# Antibody Fv changes against ribosomal protein L7/L12

The target is 50S ribosomal protein L7/L12 from Thermomonosporaceae.

Target sequence: MWKKKPSQGMPPGPHLVPATTHTAVLRLLHDRKVIHAIKRVREDTGLGLKEAKDYVEGVRDGRIQGPGPAAPAGMTLSDRVRAFKAAEDFESAIAAVRAETGMTRSEAMRFIDALE

Starting design, VH and VL, each numbered sequentially: VH: DVQLQESGPSLVKPSQTLSLTCSVTGDPSRVIMWSWIRKFPGNRLEYMGYVYNERFINYNPSLKSRISITRDTSKNQYYLDLNSVTTEDTATYYCANGALDYWGQGTLVTVSA VL: DIVLTQSPATLSVTPGNSVSLSCRASQSVSNDLHWYQQKSHESPRLLIKFASSLQSGIPSRFSGSGSGTDFTLSINSVETEDFGMYFCQQSYSDLRTFGGGTKLEIK

Folding the sequences together gives this model.
Amino acid sequence: MWKKKPSQGMPPGPHLVPATTHTAVLRLLHDRKVIHAIKRVREDTGLGLKEAKDYVEGVRDGRIQGPGPAAPAGMTLSDRVRAFKAAEDFESAIAAVRAETGMTRSEAMRFIDALE
Amino acid sequence: DVQLQESGPSLVKPSQTLSLTCSVTGDPSRVIMWSWIRKFPGNRLEYMGYVYNERFINYNPSLKSRISITRDTSKNQYYLDLNSVTTEDTATYYCANGALDYWGQGTLVTVSA
Amino acid sequence: DIVLTQSPATLSVTPGNSVSLSCRASQSVSNDLHWYQQKSHESPRLLIKFASSLQSGIPSRFSGSGSGTDFTLSINSVETEDFGMYFCQQSYSDLRTFGGGTKLEIK
Repeated sequence: MWKKKPSQGMPPGPHLVPATTHTAVLRLLHDRKVIHAIKRVREDTGLGLKEAKDYVEGVRDGRIQGPGPAAPAGMTLSDRVRAFKAAEDFESAIAAVRAETGMTRSEAMRFIDALE
Repeated sequence: DVQLQESGPSLVKPSQTLSLTCSVTGDPSRVIMWSWIRKFPGNRLEYMGYVYNERFINYNPSLKSRISITRDTSKNQYYLDLNSVTTEDTATYYCANGALDYWGQGTLVTVSA
Repeated sequence: DIVLTQSPATLSVTPGNSVSLSCRASQSVSNDLHWYQQKSHESPRLLIKFASSLQSGIPSRFSGSGSGTDFTLSINSVETEDFGMYFCQQSYSDLRTFGGGTKLEIK
């Protein structure tokens, strides 16, 4: 059974794409650098090629509007927010809320605080 | 894909309540926060408010207690009620999602005696 | 309320030329500034979000720049379908506000 060496590039924890990576993908797609966007997702998240490509294509096609899981099926906004809160990545939680709802930063912060 | 459609009366008398419905078709799961916006004669746009759920609702202070935005998720419908209207409420009314990237076609409502 | 002042009110342009439209905020809105196009008898259409992010499906001849209080929408090589109204809108304050609009017309 083949698997990656322990010293190579796979971070622990959930397969969430943070806001900084999402923003970088948007910039790279604006510059028509699709392959660079896929590489950036893989570097930042440890996702496999298929998952990173699916994320970048989702962003390009408008199906993915903000940070979150690479395969968002079955996760609610609240689930994604809880995952970012548990990772103490509050900027990604705010960006995820804002992207899906259109809330202001202040509204998003209140939403996140009220959750659970 | 998502489509939004406003419906309701085109003429309302002063002091009455203006009631509009926004119906969502296509993939309604992609829209979870709903806004109402109006455009006055002379091209001035005004954000009226939104509903996400019973705990997250916000209204333009200029409309204060006159406005109510509600939802019926079982019908994929969102509602605007504006009480005690005057001729100054004559406008084209739009529903849109919270991010304002999906808009209905708009419906002109005239308030006249 | 955050007031957005758009200038000019009307801009006449020959197709093929480039234009810039201005939006100035009465206080900083960071990059929470968005641009819409509205043609006669149509709904507003989102062009640019967060000052500079081109919305999916919008032609690359549209671009946005600025932050804080001064924002610009640029259209390179204007096409005949580009004529209409352009509005800026801020989402920095919980009370979203729109600018008064710029009419882009043929000349």

No laboratory measurement stands behind what follows: structures and binding outcomes alike are computed.

## Step 1: VH A99T, VL D32K/R96K

With VH A99T and VL D32K/R96K in place, the binder is predicted to fall far short of the working design, here the starting one, which stays as it is. VH A99, in CDR-H3, pairs backbone to backbone with target T101. In the light chain, D32 (CDR-L1) forms a salt bridge with target R98, and R96 (CDR-L3) forms one with target E107 while also bonding to the backbone of G102. The model finds no reliable placement for the changed binder. D32K probably hurts, since it sets a positive charge against R98.

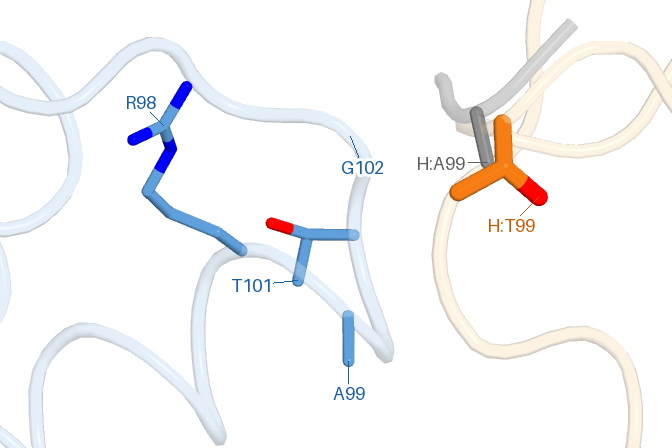
VH A99T near target R98, A99, T101 and G102, with the old side chain in gray, the new one in orange and the target in blue. Throughout, dashed lines are the polar contacts of just the one model drawn; the text follows the consensus of the predictions, so the two can differ.

## Step 2: VH M33A/D101L, VL S91T

Mutant: VH M33A/D101L, VL S91T; predicted classification: affinity-enhancing, by a plain margin. All three changes carry forward. In CDR-H1, A33 keeps its packing on target T101 but gives up M103. In CDR-H3, D101 has only a slight contact with target Q65, whereas L101 packs against it. In CDR-L3, residue 91 keeps its backbone hydrogen bond to target R98, and threonine adds a second bond to the same residue. The backbone pairing of VH A99 with T101 disappears, so the gain comes despite a loss. Which change matters most is not separated.

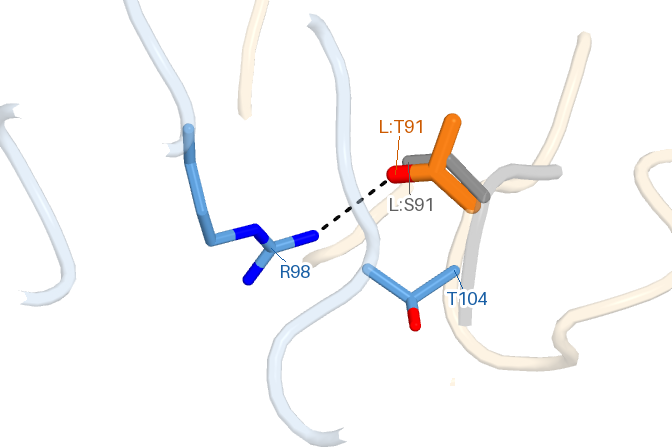
VL S91T beside target R98 and T104.

## Step 3: VH F56Y/L101P, VL F50R/S52G

The VH F56Y/L101P and VL F50R/S52G mutations together severely compromise predicted affinity for the target, and the working design is kept. In CDR-H2, Y56 still packs on target M103 and F111 but loses R110. P101 has no lasting target contact, so the packing on Q65 goes. In CDR-L2, F50 packs on target R98, and G52 drops a slight contact with H30. The likeliest culprit is F50R, which brings a second positive charge up to R98.

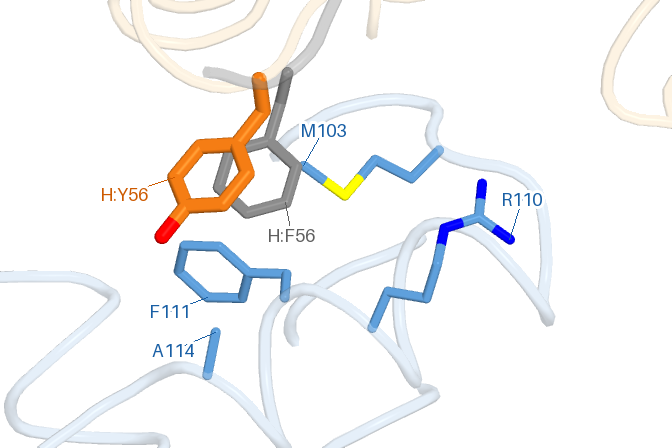
VH F56Y among target M103, R110, F111 and A114.

## Step 4: VH Y52D/F56V, VL D32Y/R96I

With VH Y52D/F56V and VL D32Y/R96I in place, the binder appears to underperform the working design by a wide margin, so none of the four is kept. VH Y52 packs on target T101, M103 and F111, and F56 on M103, R110 and F111. The two VL residues supply the salt bridges to R98 and E107. The model cannot place the variant with confidence. Part of the reason may be that D32Y and R96I remove the charges that pair with those two residues.

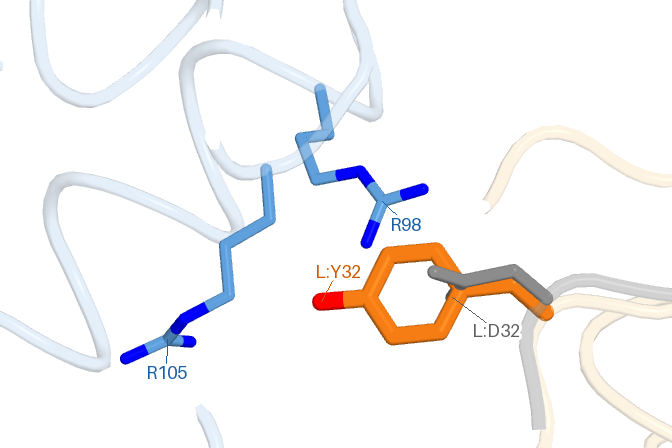
VL D32Y near target R98 and R105, with the variant laid onto the earlier design's pose.

## Step 5: VH I32T/A99S/L100K

Mutant: VH I32T/A99S/L100K; predicted classification: strongly affinity-reducing. The working design stands. In CDR-H1, I32 packs on target L77, E100 and T101, while T32 only grazes E100. In CDR-H3, S99 makes the same kind of slight contacts as A99, and residue 100 has no lasting target contact with either side chain. Nearby, VH Y50 swaps its hydrogen bond and packing on E107 for a bond to the backbone of T101. Contacts thin out overall, but they do not show which change is responsible.

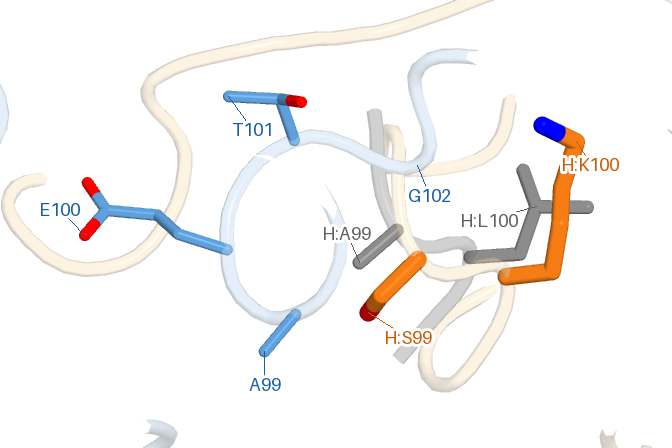
VH A99S and L100K near target A99, E100, T101 and G102.

## Step 6: VH G98E/L101Y, VL S56M

The VH G98E/L101Y and VL S56M mutations together sharply compromise predicted affinity for the target, and the working design is unchanged. VH G98, in CDR-H3, lies lightly against target T101 and G102, and its neighbour L101 packs on Q65. VL S56, in CDR-L2, bonds to the backbone of G62. No trustworthy complex emerges for the variant. S56M may contribute, because methionine cannot replace serine's side-chain hydrogen bond.

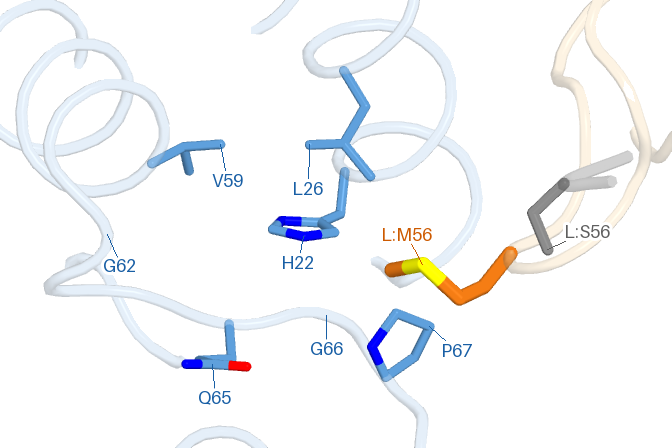
VL S56M near target H22, L26, V59, G62, Q65, G66 and P67.

## Step 7: VH R30S/G98Y, VL F50N/S53G

With VH R30S/G98Y and VL F50N/S53G in place, the binder is expected to do far worse than the working design, which again carries on. VH R30 (CDR-H1) bonds to the backbone of target G62, G98 touches T101 and G102 lightly, VL F50 packs on R98, and VL S53 (CDR-L2) skims L26. The variant's placement is too uncertain to read new contacts from. One plausible problem is size: G98Y puts a large ring where glycine has no side chain.

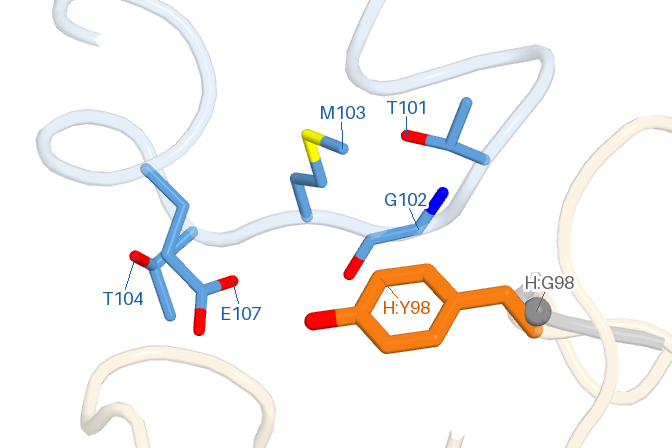
VH G98Y near target T101, G102, M103, T104 and E107.

## Step 8: VH G98E, VL F50L/R96D

Mutant: VH G98E, VL F50L/R96D; predicted classification: strongly affinity-reducing. The working design remains. G98 sits close to target T101 and G102, F50 packs on R98, and R96 holds both the backbone of G102 and the acid of E107. Once more the binder has no dependable predicted position. R96D is a likely contributor, since it swaps a salt bridge with E107 for two like charges.

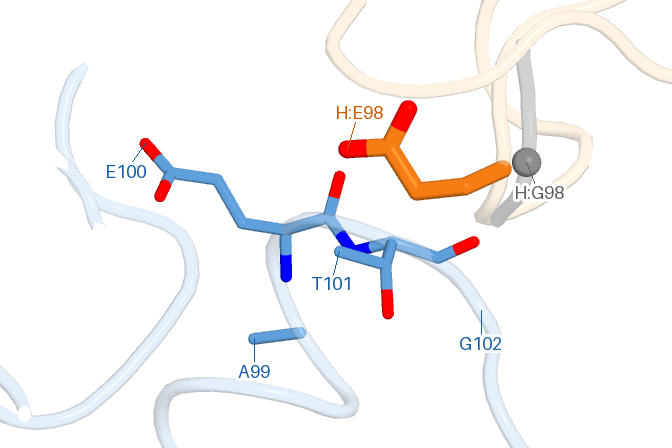
VH G98E near target A99, E100, T101 and G102, with the variant laid onto the earlier design's pose.

## Step 9: VH R30Y/I32K, VL K49T/T91N

The VH R30Y/I32K and VL K49T/T91N mutations together badly compromise predicted affinity for the target, and none is kept. Y30 makes only slight contacts with target D61, G62 and Q65, in place of R30's bond to the G62 backbone. K32 packs on E100 but loses L77 and T101. In the light chain, T49, a framework residue, drops K49's bond to Q65, and N91 loses both bonds to R98. The broad loss of polar contacts in VL plausibly contributes.

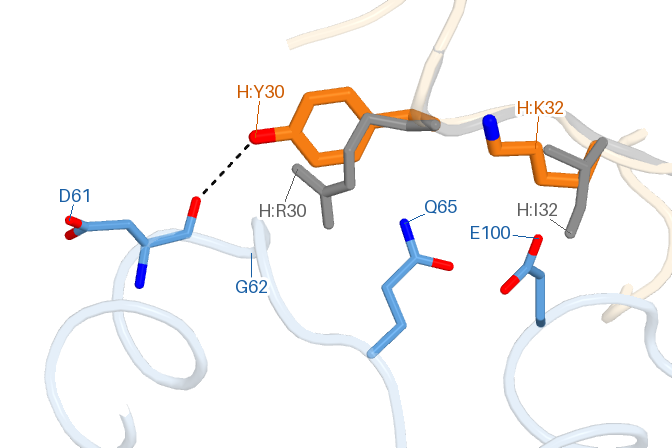
VH R30Y and I32K near target D61, G62, Q65 and E100, with the old binder laid onto the new pose.

## Step 10: VH P28I, VL N31S/S53Q

With VH P28I and VL N31S/S53Q in place, the binder appears to outbind the working design by a plain margin, in prediction, and all three changes carry forward. VH residue 28 (CDR-H1) and VL residue 31 (CDR-L1) have no lasting target contact before or after. At VL 53, serine only brushes target L26, while glutamine packs on it, probably because its side chain is longer. VL S56 loses its bond to the G62 backbone, so that bond is evidently not essential to the prediction.

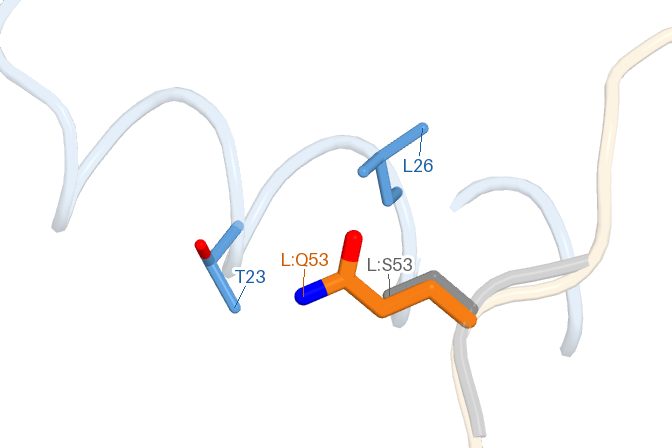
VL S53Q near target T23 and L26.

## Step 11: VL F50W/L54S/R96P

Mutant: VL F50W/L54S/R96P; predicted classification: strongly affinity-reducing. The working design holds. W50 still packs on target R98, and S54 (CDR-L2) exchanges packing on H30 for a hydrogen bond to it. P96, however, has no lasting target contact, so the links to G102 and E107 are gone. VL D94 gains a bond to S106, while the F62 backbone loses one to H30. Losing arginine's charge at 96 is the clearest probable cause.

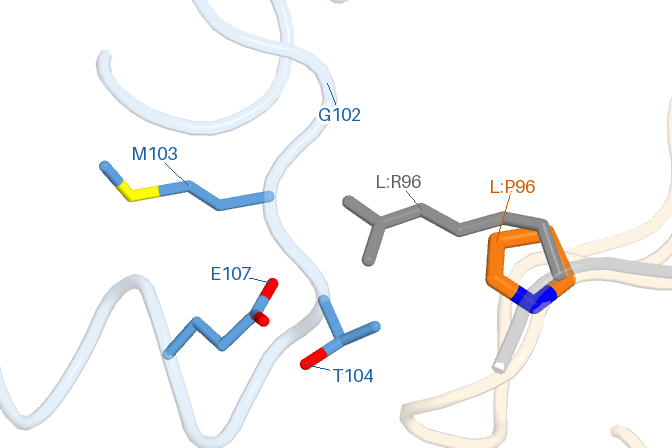
VL R96P near target G102, M103, T104 and E107.

## Step 12: VH I32N/A99K, VL F50W

The VH I32N/A99K and VL F50W mutations together greatly compromise predicted affinity for the target, so the working design is retained. N32 replaces greasy packing with hydrogen bonds to target E100, K99 bonds to the backbone of target A99 and packs on E100, and W50 still packs on R98. The whole pose shifts, though: VH Y50 loses its bond to E107, VH L101 leaves Q65, and VL K49 loses its bond there too. The new local contacts do not explain the drop; the shift may.

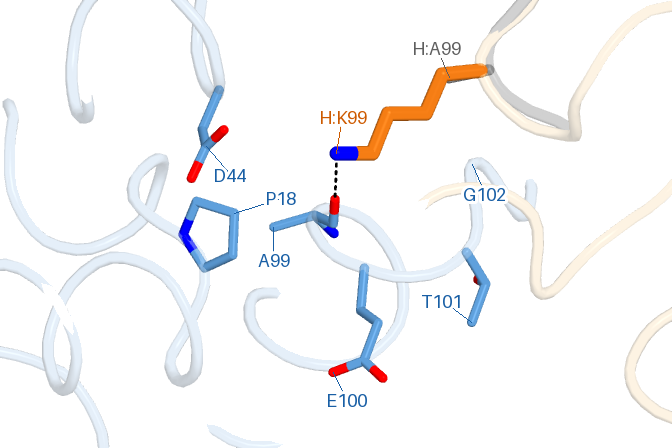
VH A99K near target P18, D44, A99, E100, T101 and G102, with the old binder laid onto the new pose.

## Step 13: VH L101D, VL Q53S/T91S

With VH L101D and VL Q53S/T91S in place, all returns to starting residues, the binder appears to underperform the working design, plainly but not drastically, and they are not kept. D101 bonds to target Q65 instead of packing on it, S53 falls back to grazing L26, and S91 keeps both bonds to R98. VL S56 gains bonds to the backbones of R60 and G62, but L54 and F62 lose contact with H30. Reduced side-chain packing is a reasonable explanation.

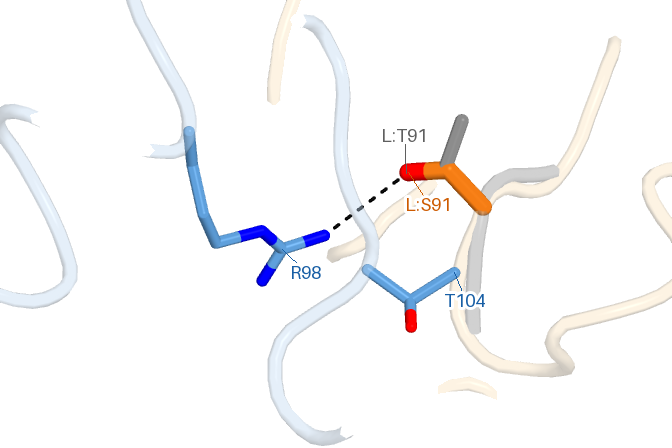
VL T91S beside target R98 and T104.

## Step 14: VH F56N, VL S56P/R96E

Mutant: VH F56N, VL S56P/R96E; predicted classification: strongly affinity-reducing. The working design persists. VH F56 packs on target M103, R110 and F111; VL S56 has only slight contacts around V59 to Q65; VL R96 holds G102 and E107. The variant's pose cannot be trusted. R96E probably counts against it, as it faces E107 with another acid.

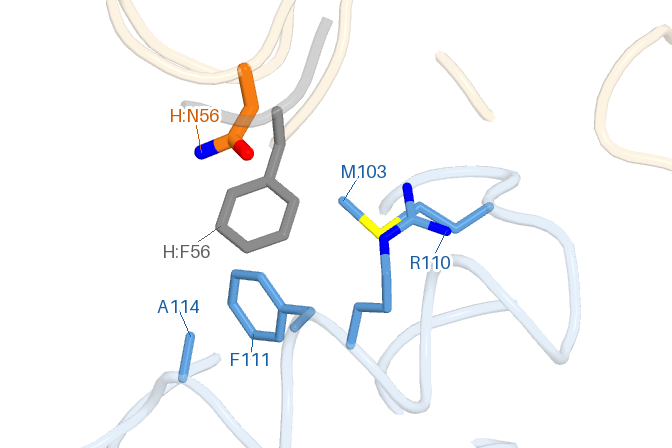
VH F56N near target M103, R110, F111 and A114, with the variant laid onto the earlier design's pose.

## Step 15: VH R30Y/I32T/I57K/L100K

The VH R30Y/I32T/I57K/L100K mutations together boost predicted affinity for the target by a plain margin, and all four carry forward. Y30 bonds to the backbone of target P72 and packs on P72 and R80, where R30 packs on R63. T32 gives up L77 and T101 but bonds to E100 and packs on it. Residues 57 (CDR-H2) and 100 have no lasting target contact in either form. Y50 loses its bond to E107. Tyrosine's mix of ring and hydroxyl may suit the P72 and R80 surface.

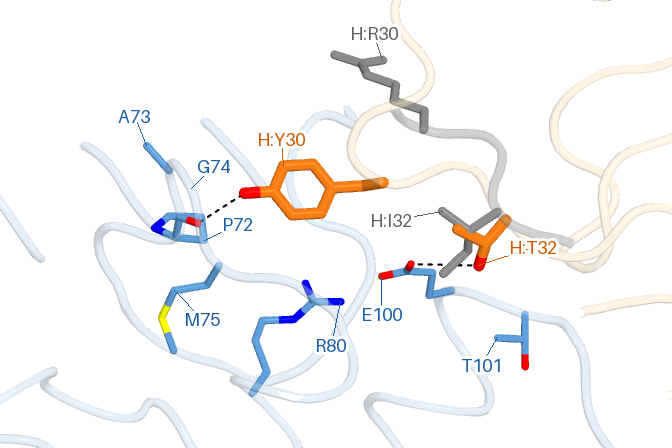
VH R30Y and I32T near target P72, A73, G74, M75, R80, E100 and T101.

## The resulting design

The design from step 15 is the overall best, and is predicted to bind far better than the starting one.

Final design, VH and VL: VH: DVQLQESGPSLVKPSQTLSLTCSVTGDISYVTAWSWIRKFPGNRLEYMGYVYNERFKNYNPSLKSRISITRDTSKNQYYLDLNSVTTEDTATYYCANGAKLYWGQGTLVTVSA VL: DIVLTQSPATLSVTPGNSVSLSCRASQSVSSDLHWYQQKSHESPRLLIKFASQLQSGIPSRFSGSGSGTDFTLSINSVETEDFGMYFCQQTYSDLRTFGGGTKLEIK

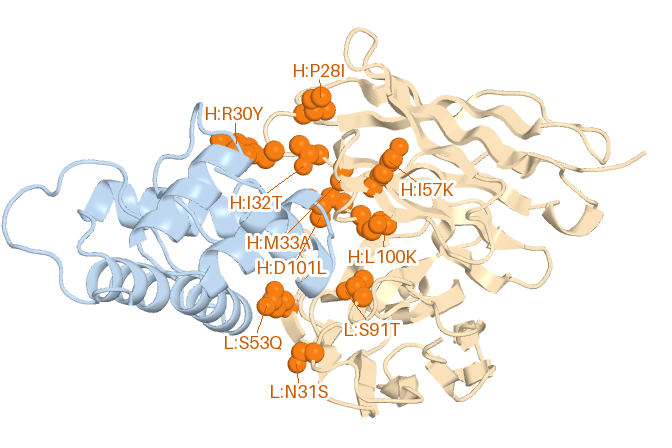
The whole final complex, with the target pale blue, the binder pale orange and side chains that differ from the start as orange spheres.

## What this target wants from a binder

The predictions favor charge pairing from VL. Position 96 wants arginine for target E107 and the G102 backbone: lysine, isoleucine, aspartate, proline and glutamate all come with large predicted losses. Position 32 wants aspartate for target R98; lysine and tyrosine fare badly. Each was tested only alongside other changes, so the individual costs remain uncertain.

VL 50 favors phenylalanine on R98. Arginine, asparagine, leucine and tryptophan all appear in poor combinations, though tryptophan keeps the packing. Threonine at VL 91 and glutamine at VL 53 belong to improved designs, and reverting both along with VH L101 costs predicted affinity.

In VH, aromatic residues at 52 and 56 cover target M103 and F111; the predictions give no support for aspartate at 52, or for tyrosine, valine or asparagine at 56. Leucine at 101 suits Q65 better than the proline, tyrosine or aspartate combinations. Small residues look safest at 98 and 99: glycine and alanine are kept, and every replacement tried sits in a losing set.

VH 30 and 32 depend on context. Tyrosine and threonine succeed together in step 15, yet each also appears in a set that fails. They are best carried as a group, not as independent rules.